# Designing a minibinder against a bacterial BRCT domain-containing protein

The target is a BRCT domain-containing protein from bacteria: MNPELSSQGSSIKRIGNPAGKLLGEVIVFTGALNLTRNEAANLAADLGCSVDQNVTKKTTILVVGSQDSHKLAGNEKSSKHRKAEQLIASGQNIKIIYEHDFQELVSTL

The starting binder has this sequence: SNYTKKVIKRLKAINKLLIKILKSIRKKVGSKKIKKRISDLIAMLEAMIDILNSGYTPAQKEQRVSNVLDTMVAYIKAALAEQ

Co-folded model of the target and the binder:
Amino acid sequence: MNPELSSQGSSIKRIGNPAGKLLGEVIVFTGALNLTRNEAANLAADLGCSVDQNVTKKTTILVVGSQDSHKLAGNEKSSKHRKAEQLIASGQNIKIIYEHDFQELVSTL
Amino acid sequence: SNYTKKVIKRLKAINKLLIKILKSIRKKVGSKKIKKRISDLIAMLEAMIDILNSGYTPAQKEQRVSNVLDTMVAYIKAALAEQ
């Protein structure tokens, strides 16, 4: 696996580590993170998550950046965040978490 | 439904048989690189069994098993490209 080679330009796609505890999870990042996108993607892939650029029918986790946590009143949601909420309303199991929750997940697994 | 339960049972049985033969092949292989690849495949097959045995709803199982299969395909393609 070459996770570093998949980080060209706007692409952050990763193949999850087969030995990771979160194999089968598909994660998408949105908003302004304290971590770089590459750092976040590499950490997620090491845990077994596949990392996608966009929210799709495959997505199981959406991570919202810390800056966006201040804007959760619905006024400034990203298009990815709105797409995830649309899919949840239609029955898809997506967990929306904040960047600090993601970092806690990384430290405990 | 009875159909869905039968398909899940067959999927678990196939995965268990694949794990058994992959473990046998791994014992006979000398290359550490190939042993690692076999171990990774076994881990992904075991993850699918774990998901299917879980308390997830059928839709959640389908989604996560499908995601593991996508990871497996990508892994195999990457491994083949290294030859």

Every structure and binding effect described here is predicted by computation, not measured.

## Helix 3 and the target's loops

What does Q63Y, in the binder's helix 3, do? Predicted binding is weaker, so the starting design remains the current lead. Glutamine hydrogen-bonds to the backbone of target K57 and rests against T60. Tyrosine keeps the T60 contact but bonds to the backbone of target N93 instead. Binder N67 gains a contact with target K58, while binder V68 loses target L23, suggesting that the bulky ring shifts how the helix sits.

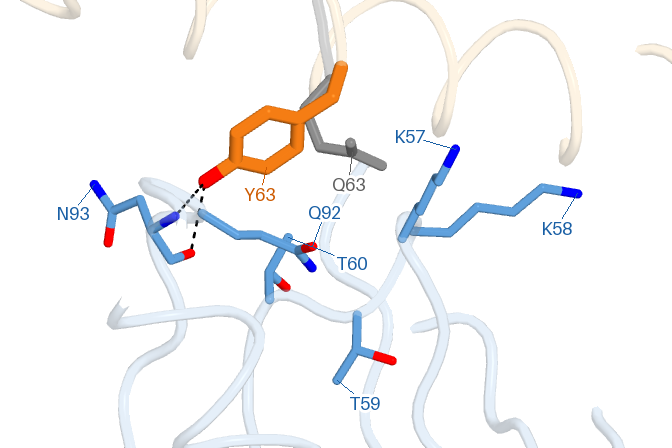
Q63Y near target K57, T60 and N93, with the old side chain in gray, the new one in orange and target residues in blue. Here and below, any dashes link polar atoms that lie close in one sampled model; a bond that most other predictions lack is treated as absent in the text.

How does R64N+A74M, both in helix 3, compare? This mutant scores below the current lead. Arginine forms a salt bridge with target E25, lies against T60 and hydrogen-bonds to N93. The shorter, neutral asparagine touches G24 and hydrogen-bonds to E25, as binder Y56 now does too. Methionine meets target I15 just as alanine does. The lost charge pair is a plausible cause, although the substitutions are not tested separately.

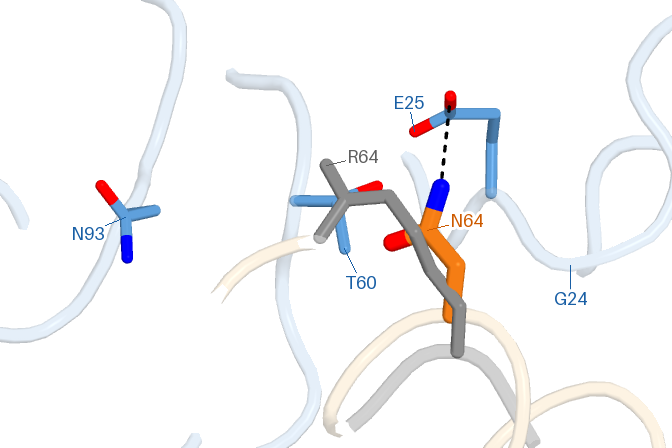
R64N with target G24, E25, T60 and N93.

What happens with N67F, midway along the same helix? The modelled interaction gets much weaker, and the binder has no reliable placement. Asparagine hydrogen-bonds to the backbones of target G24 and K58 while nestling against G24 and V26. A phenyl ring cannot make those bonds and probably needs more room than the site offers.

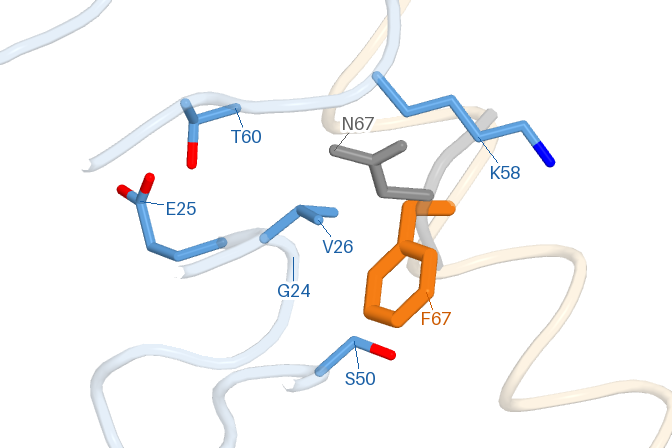
N67F among target G24, V26, S50, K58 and T60.

## The surface around target L23

Does I51V, in helix 2, make a difference? It scores below the current lead. Isoleucine only grazes target L23, and valine, one carbon smaller, has no consistent contact with the target. So small a change in contacts hardly explains the result; the extra carbon may help the binder's own helices fit together.

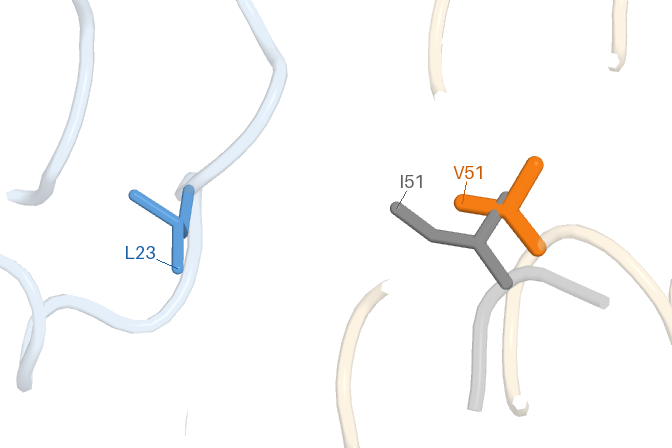
I51V beside target L23.

And if the mutant is I51V+N67R? Predicted binding is far weaker than the current lead's. Valine again loses the faint touch on target L23. Arginine keeps the backbone bond to target G24 and lies against V26 and T60, but lacks the bond to K58. Binder Q60 loses its contact with target N93, R64 its hydrogen bond to that residue, and V68 its contact with L23. Since I51V alone costs less, the long arginine probably adds to the loss by unsettling its neighbors.

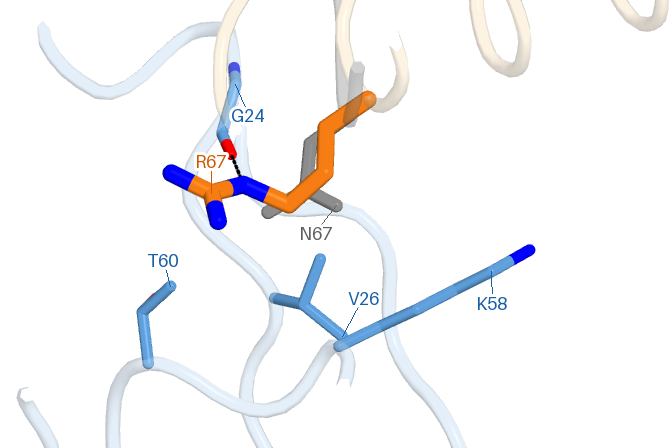
N67R with target G24, V26, K58 and T60.

What about V68R+T71S, a turn apart in helix 3? The mutant scores far below the current lead, and its position on the target is uncertain. In the lead, valine and threonine both press against target L23, and threonine also hydrogen-bonds to S50. Arginine would bring a charge to this nonpolar contact, while serine keeps a hydroxyl but gives up a methyl group. Either could be responsible.

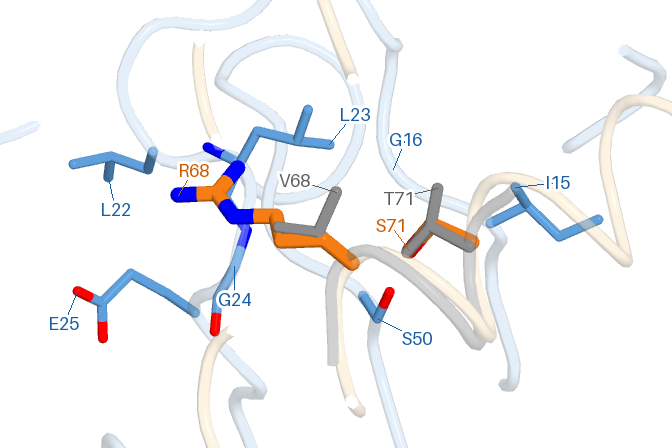
V68R+T71S, laid onto the earlier design's pose, near target L23, G24 and S50.

## The polar stretch of helix 3

How does the binder take Q60L+N67Q? Predicted binding is much weaker, with no dependable pose. Binder Q60 ordinarily leans on target N93, and leucine removes its polar tip. Glutamine at 67 retains asparagine's amide but extends it by one carbon, which may misplace it for the backbones of target G24 and K58. The accompanying Q60L leaves that explanation open.

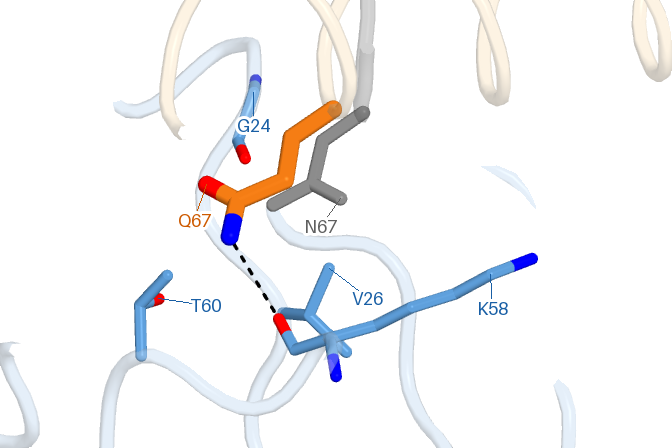
N67Q near target G24, V26, K58 and T60.

What does N67P do by itself? Here the modelled interaction gets far weaker, and no convincing complex emerges. Proline has no side-chain amide to offer target G24 and K58. It also lacks the backbone NH that a helix relies on, so it may distort helix 3 as well.

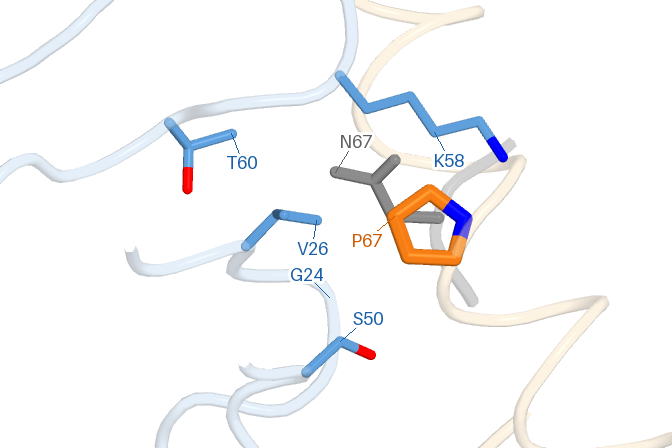
N67P with target G24, V26, S50, K58 and T60.

Where does R64E leave the design? It lands far below the current lead, without a trustworthy binding position. Glutamate puts a negative charge where arginine pairs with the negative target E25 and reaches T60 and N93. Attraction presumably becomes repulsion, which fits the milder loss in the mutant carrying neutral asparagine here.

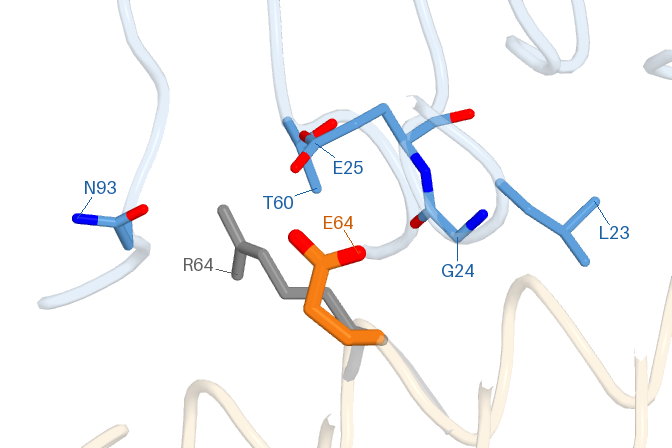
R64E, laid onto the earlier design's pose, near target E25, T60 and N93.

How does N67Y+A74L, also in helix 3, fare? Predicted binding is again much weaker, and the binder's placement is unresolved. Tyrosine's hydroxyl sits at the far end of a large ring, an unlikely stand-in for the amide that bonds to target G24 and K58. Leucine adds bulk where alanine meets target I15. The resemblance to N67F points toward position 67, though leucine's share is unknown. The starting design is still the current lead.

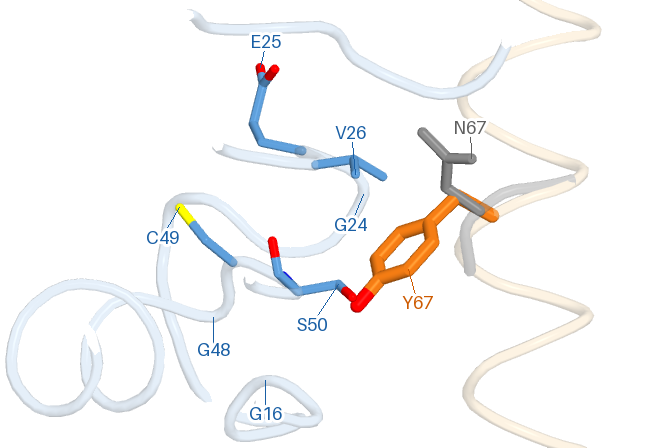
N67Y near target G24, E25, V26 and S50.

## Helix 2, the connecting loop and the flanks of helix 3

What comes of A47S+Y56F, in helix 2 and the loop after it? This mutant scores above the starting design and becomes the current lead. Alanine only brushes target L23, whereas the slightly larger serine settles against it. Phenylalanine drops tyrosine's hydroxyl and remains in marginal contact with target E25. Binder Q60 also gains a hydrogen bond to target N93. A closer fit at L23 may help, but neither substitution can be credited alone.

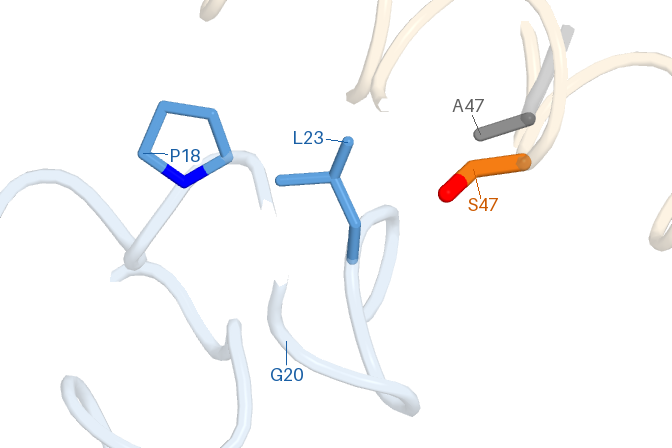
A47S with target P18, G20 and L23.

With that pair in place, what does A74K do in helix 3? Predicted binding is essentially unchanged, and the substitution is not kept. Lysine contacts target I15, as alanine does, perhaps through its hydrocarbon stem with the charge pointing into solvent. This tolerance suggests that size at 74 is not the main problem in the earlier paired mutants.

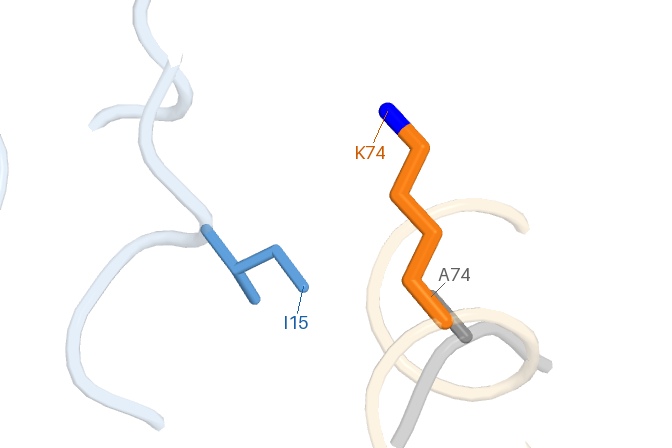
A74K beside target I15.

What is the effect of Q63L+L69F, both in helix 3? The modelled interaction gets stronger, and this mutant takes over as the current lead. In the preceding lead, glutamine hydrogen-bonds to the backbones of target K57 and T59 and touches T60. Leucine gives up those bonds and lies against K58 and T60, whose side chains offer nonpolar carbon. Glutamine's bonds are thus dispensable here, and tyrosine's earlier loss may be a matter of shape. Neither residue at binder position 69 makes lasting contact with the target, but phenylalanine could contribute through the binder's fold, so the gain belongs to the pair.

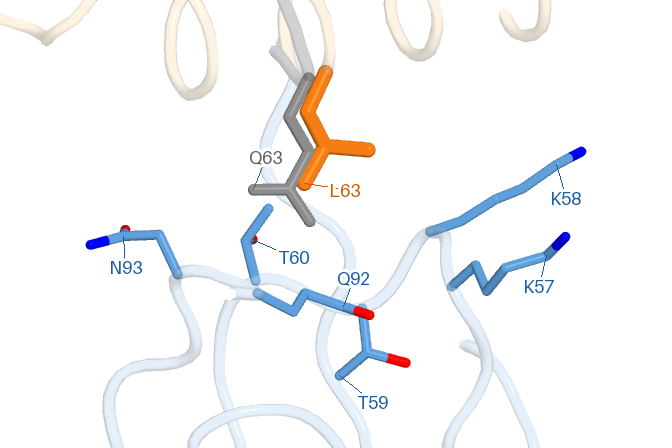
Q63L near target K57, K58, T59 and T60.

Does D40H, in helix 2, change anything? It scores about level with the current lead, which keeps its aspartate. Both side chains rest against target P18. Proline offers a nonpolar ring and no charged partner, so the negative charge at binder position 40 seems to matter little.

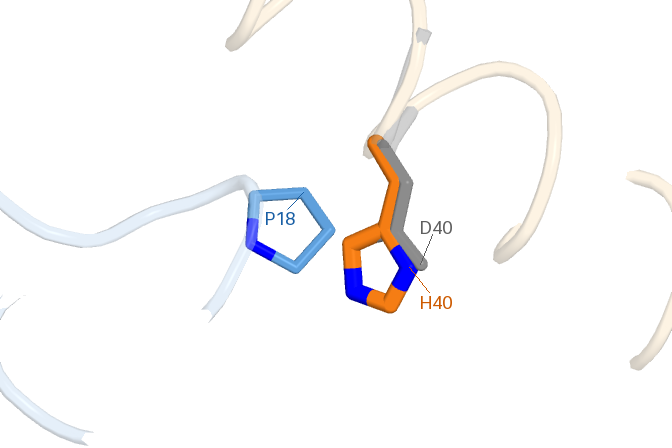
D40H beside target P18.

What follows from G55V, in the loop between helices 2 and 3? Predicted binding is stronger, making this mutant the current lead. Neither glycine nor valine consistently touches the target, so contacts do not explain the gain. Valine restricts the backbone more than glycine does and might steady the loop that positions helix 3.

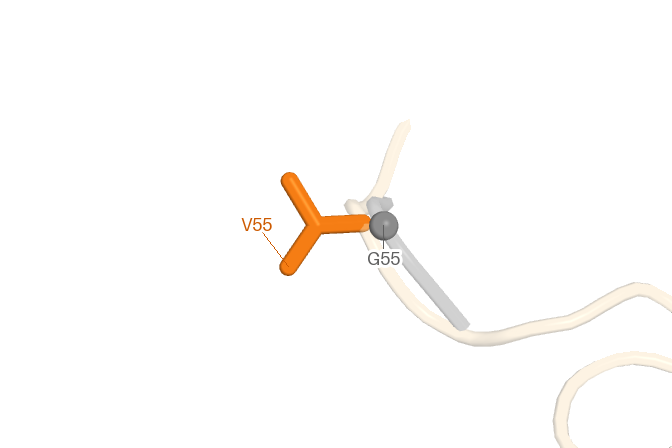
G55V, with no target residue close enough to be drawn.

How does S47I+N67L, spanning helices 2 and 3, perform? It scores far below the current lead, and no pose can be assigned with confidence. Isoleucine may crowd the spot where serine meets target L23. Leucine is close to asparagine in size but cannot hydrogen-bond to the backbones of target G24 and K58. The result matches every other replacement of N67, though S47I may share the blame.

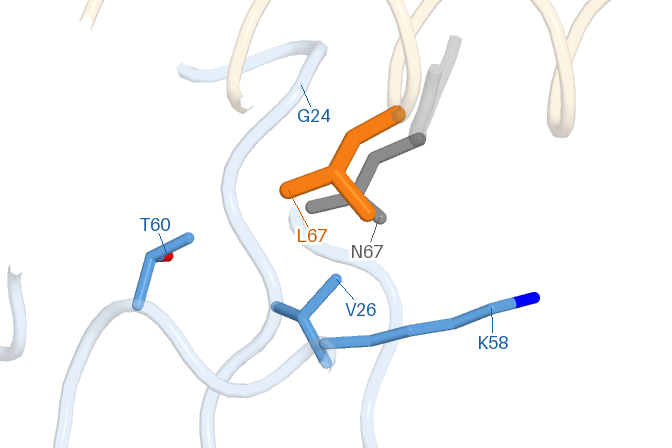
N67L with target G24, V26, K58 and T60.

And what of M44N, in helix 2? The modelled interaction gets much weaker, so the current lead keeps methionine. That long, nonpolar side chain spans target P18 and L23, whereas asparagine reaches only L23. Binder R64 regains a hydrogen bond to target N93, which evidently does not compensate. The likely cost is poorer coverage of a hydrophobic patch, with a polar amide placed against it.

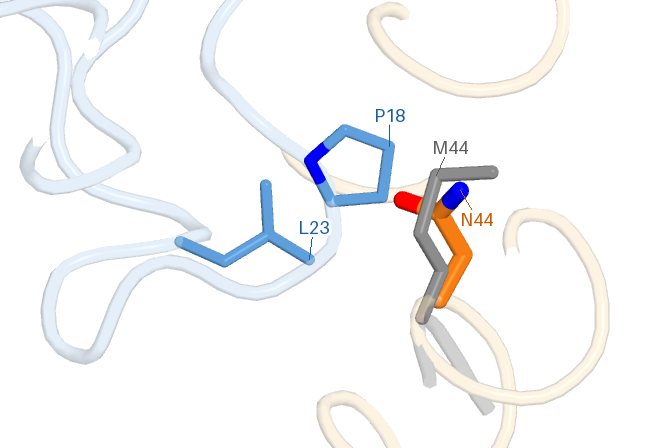
M44N with target P18 and L23.

## The resulting interface

The best design carries A47S+G55V+Y56F+Q63L+L69F. It scores far above the starting design, and its interface is predicted with confidence.

Its sequence is: SNYTKKVIKRLKAINKLLIKILKSIRKKVGSKKIKKRISDLIAMLESMIDILNSVFTPAQKELRVSNVFDTMVAYIKAALAEQ

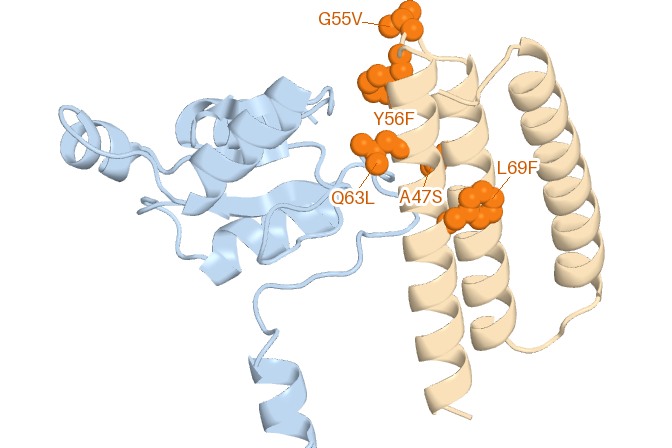
The whole final complex, with the target in pale blue, the binder in pale orange and side chains that differ from the start as orange spheres.

What does this target want from a binder? The predictions favor asparagine at binder position 67, where a short amide bonds to the backbones of target G24 and K58. Every mutant replacing it has much weaker predicted binding. They also favor a long, positive side chain at 64 to pair with target E25. Binder D70 forms a salt bridge with target K58, though its importance is untested.

Around target P18 and L23, the predictions favor nonpolar coverage, above all from binder M44, with V68 and Y75 alongside. Binder S47 fits against L23, T71 bonds to target S50, and L63 lies against target K58 and T60, although these positions are varied to their present or alternative forms in pairs, which leaves their individual worth uncertain. Positions 40 and 74 look more forgiving, accepting histidine and lysine respectively. Residues with little or no target contact matter too, with isoleucine preferred over valine at 51 and valine over glycine at 55.

The predictions argue against replacing N67, putting a negative charge at 64, placing tyrosine at 63, shortening 44 to a polar residue, or combining arginine at 68 with serine at 71.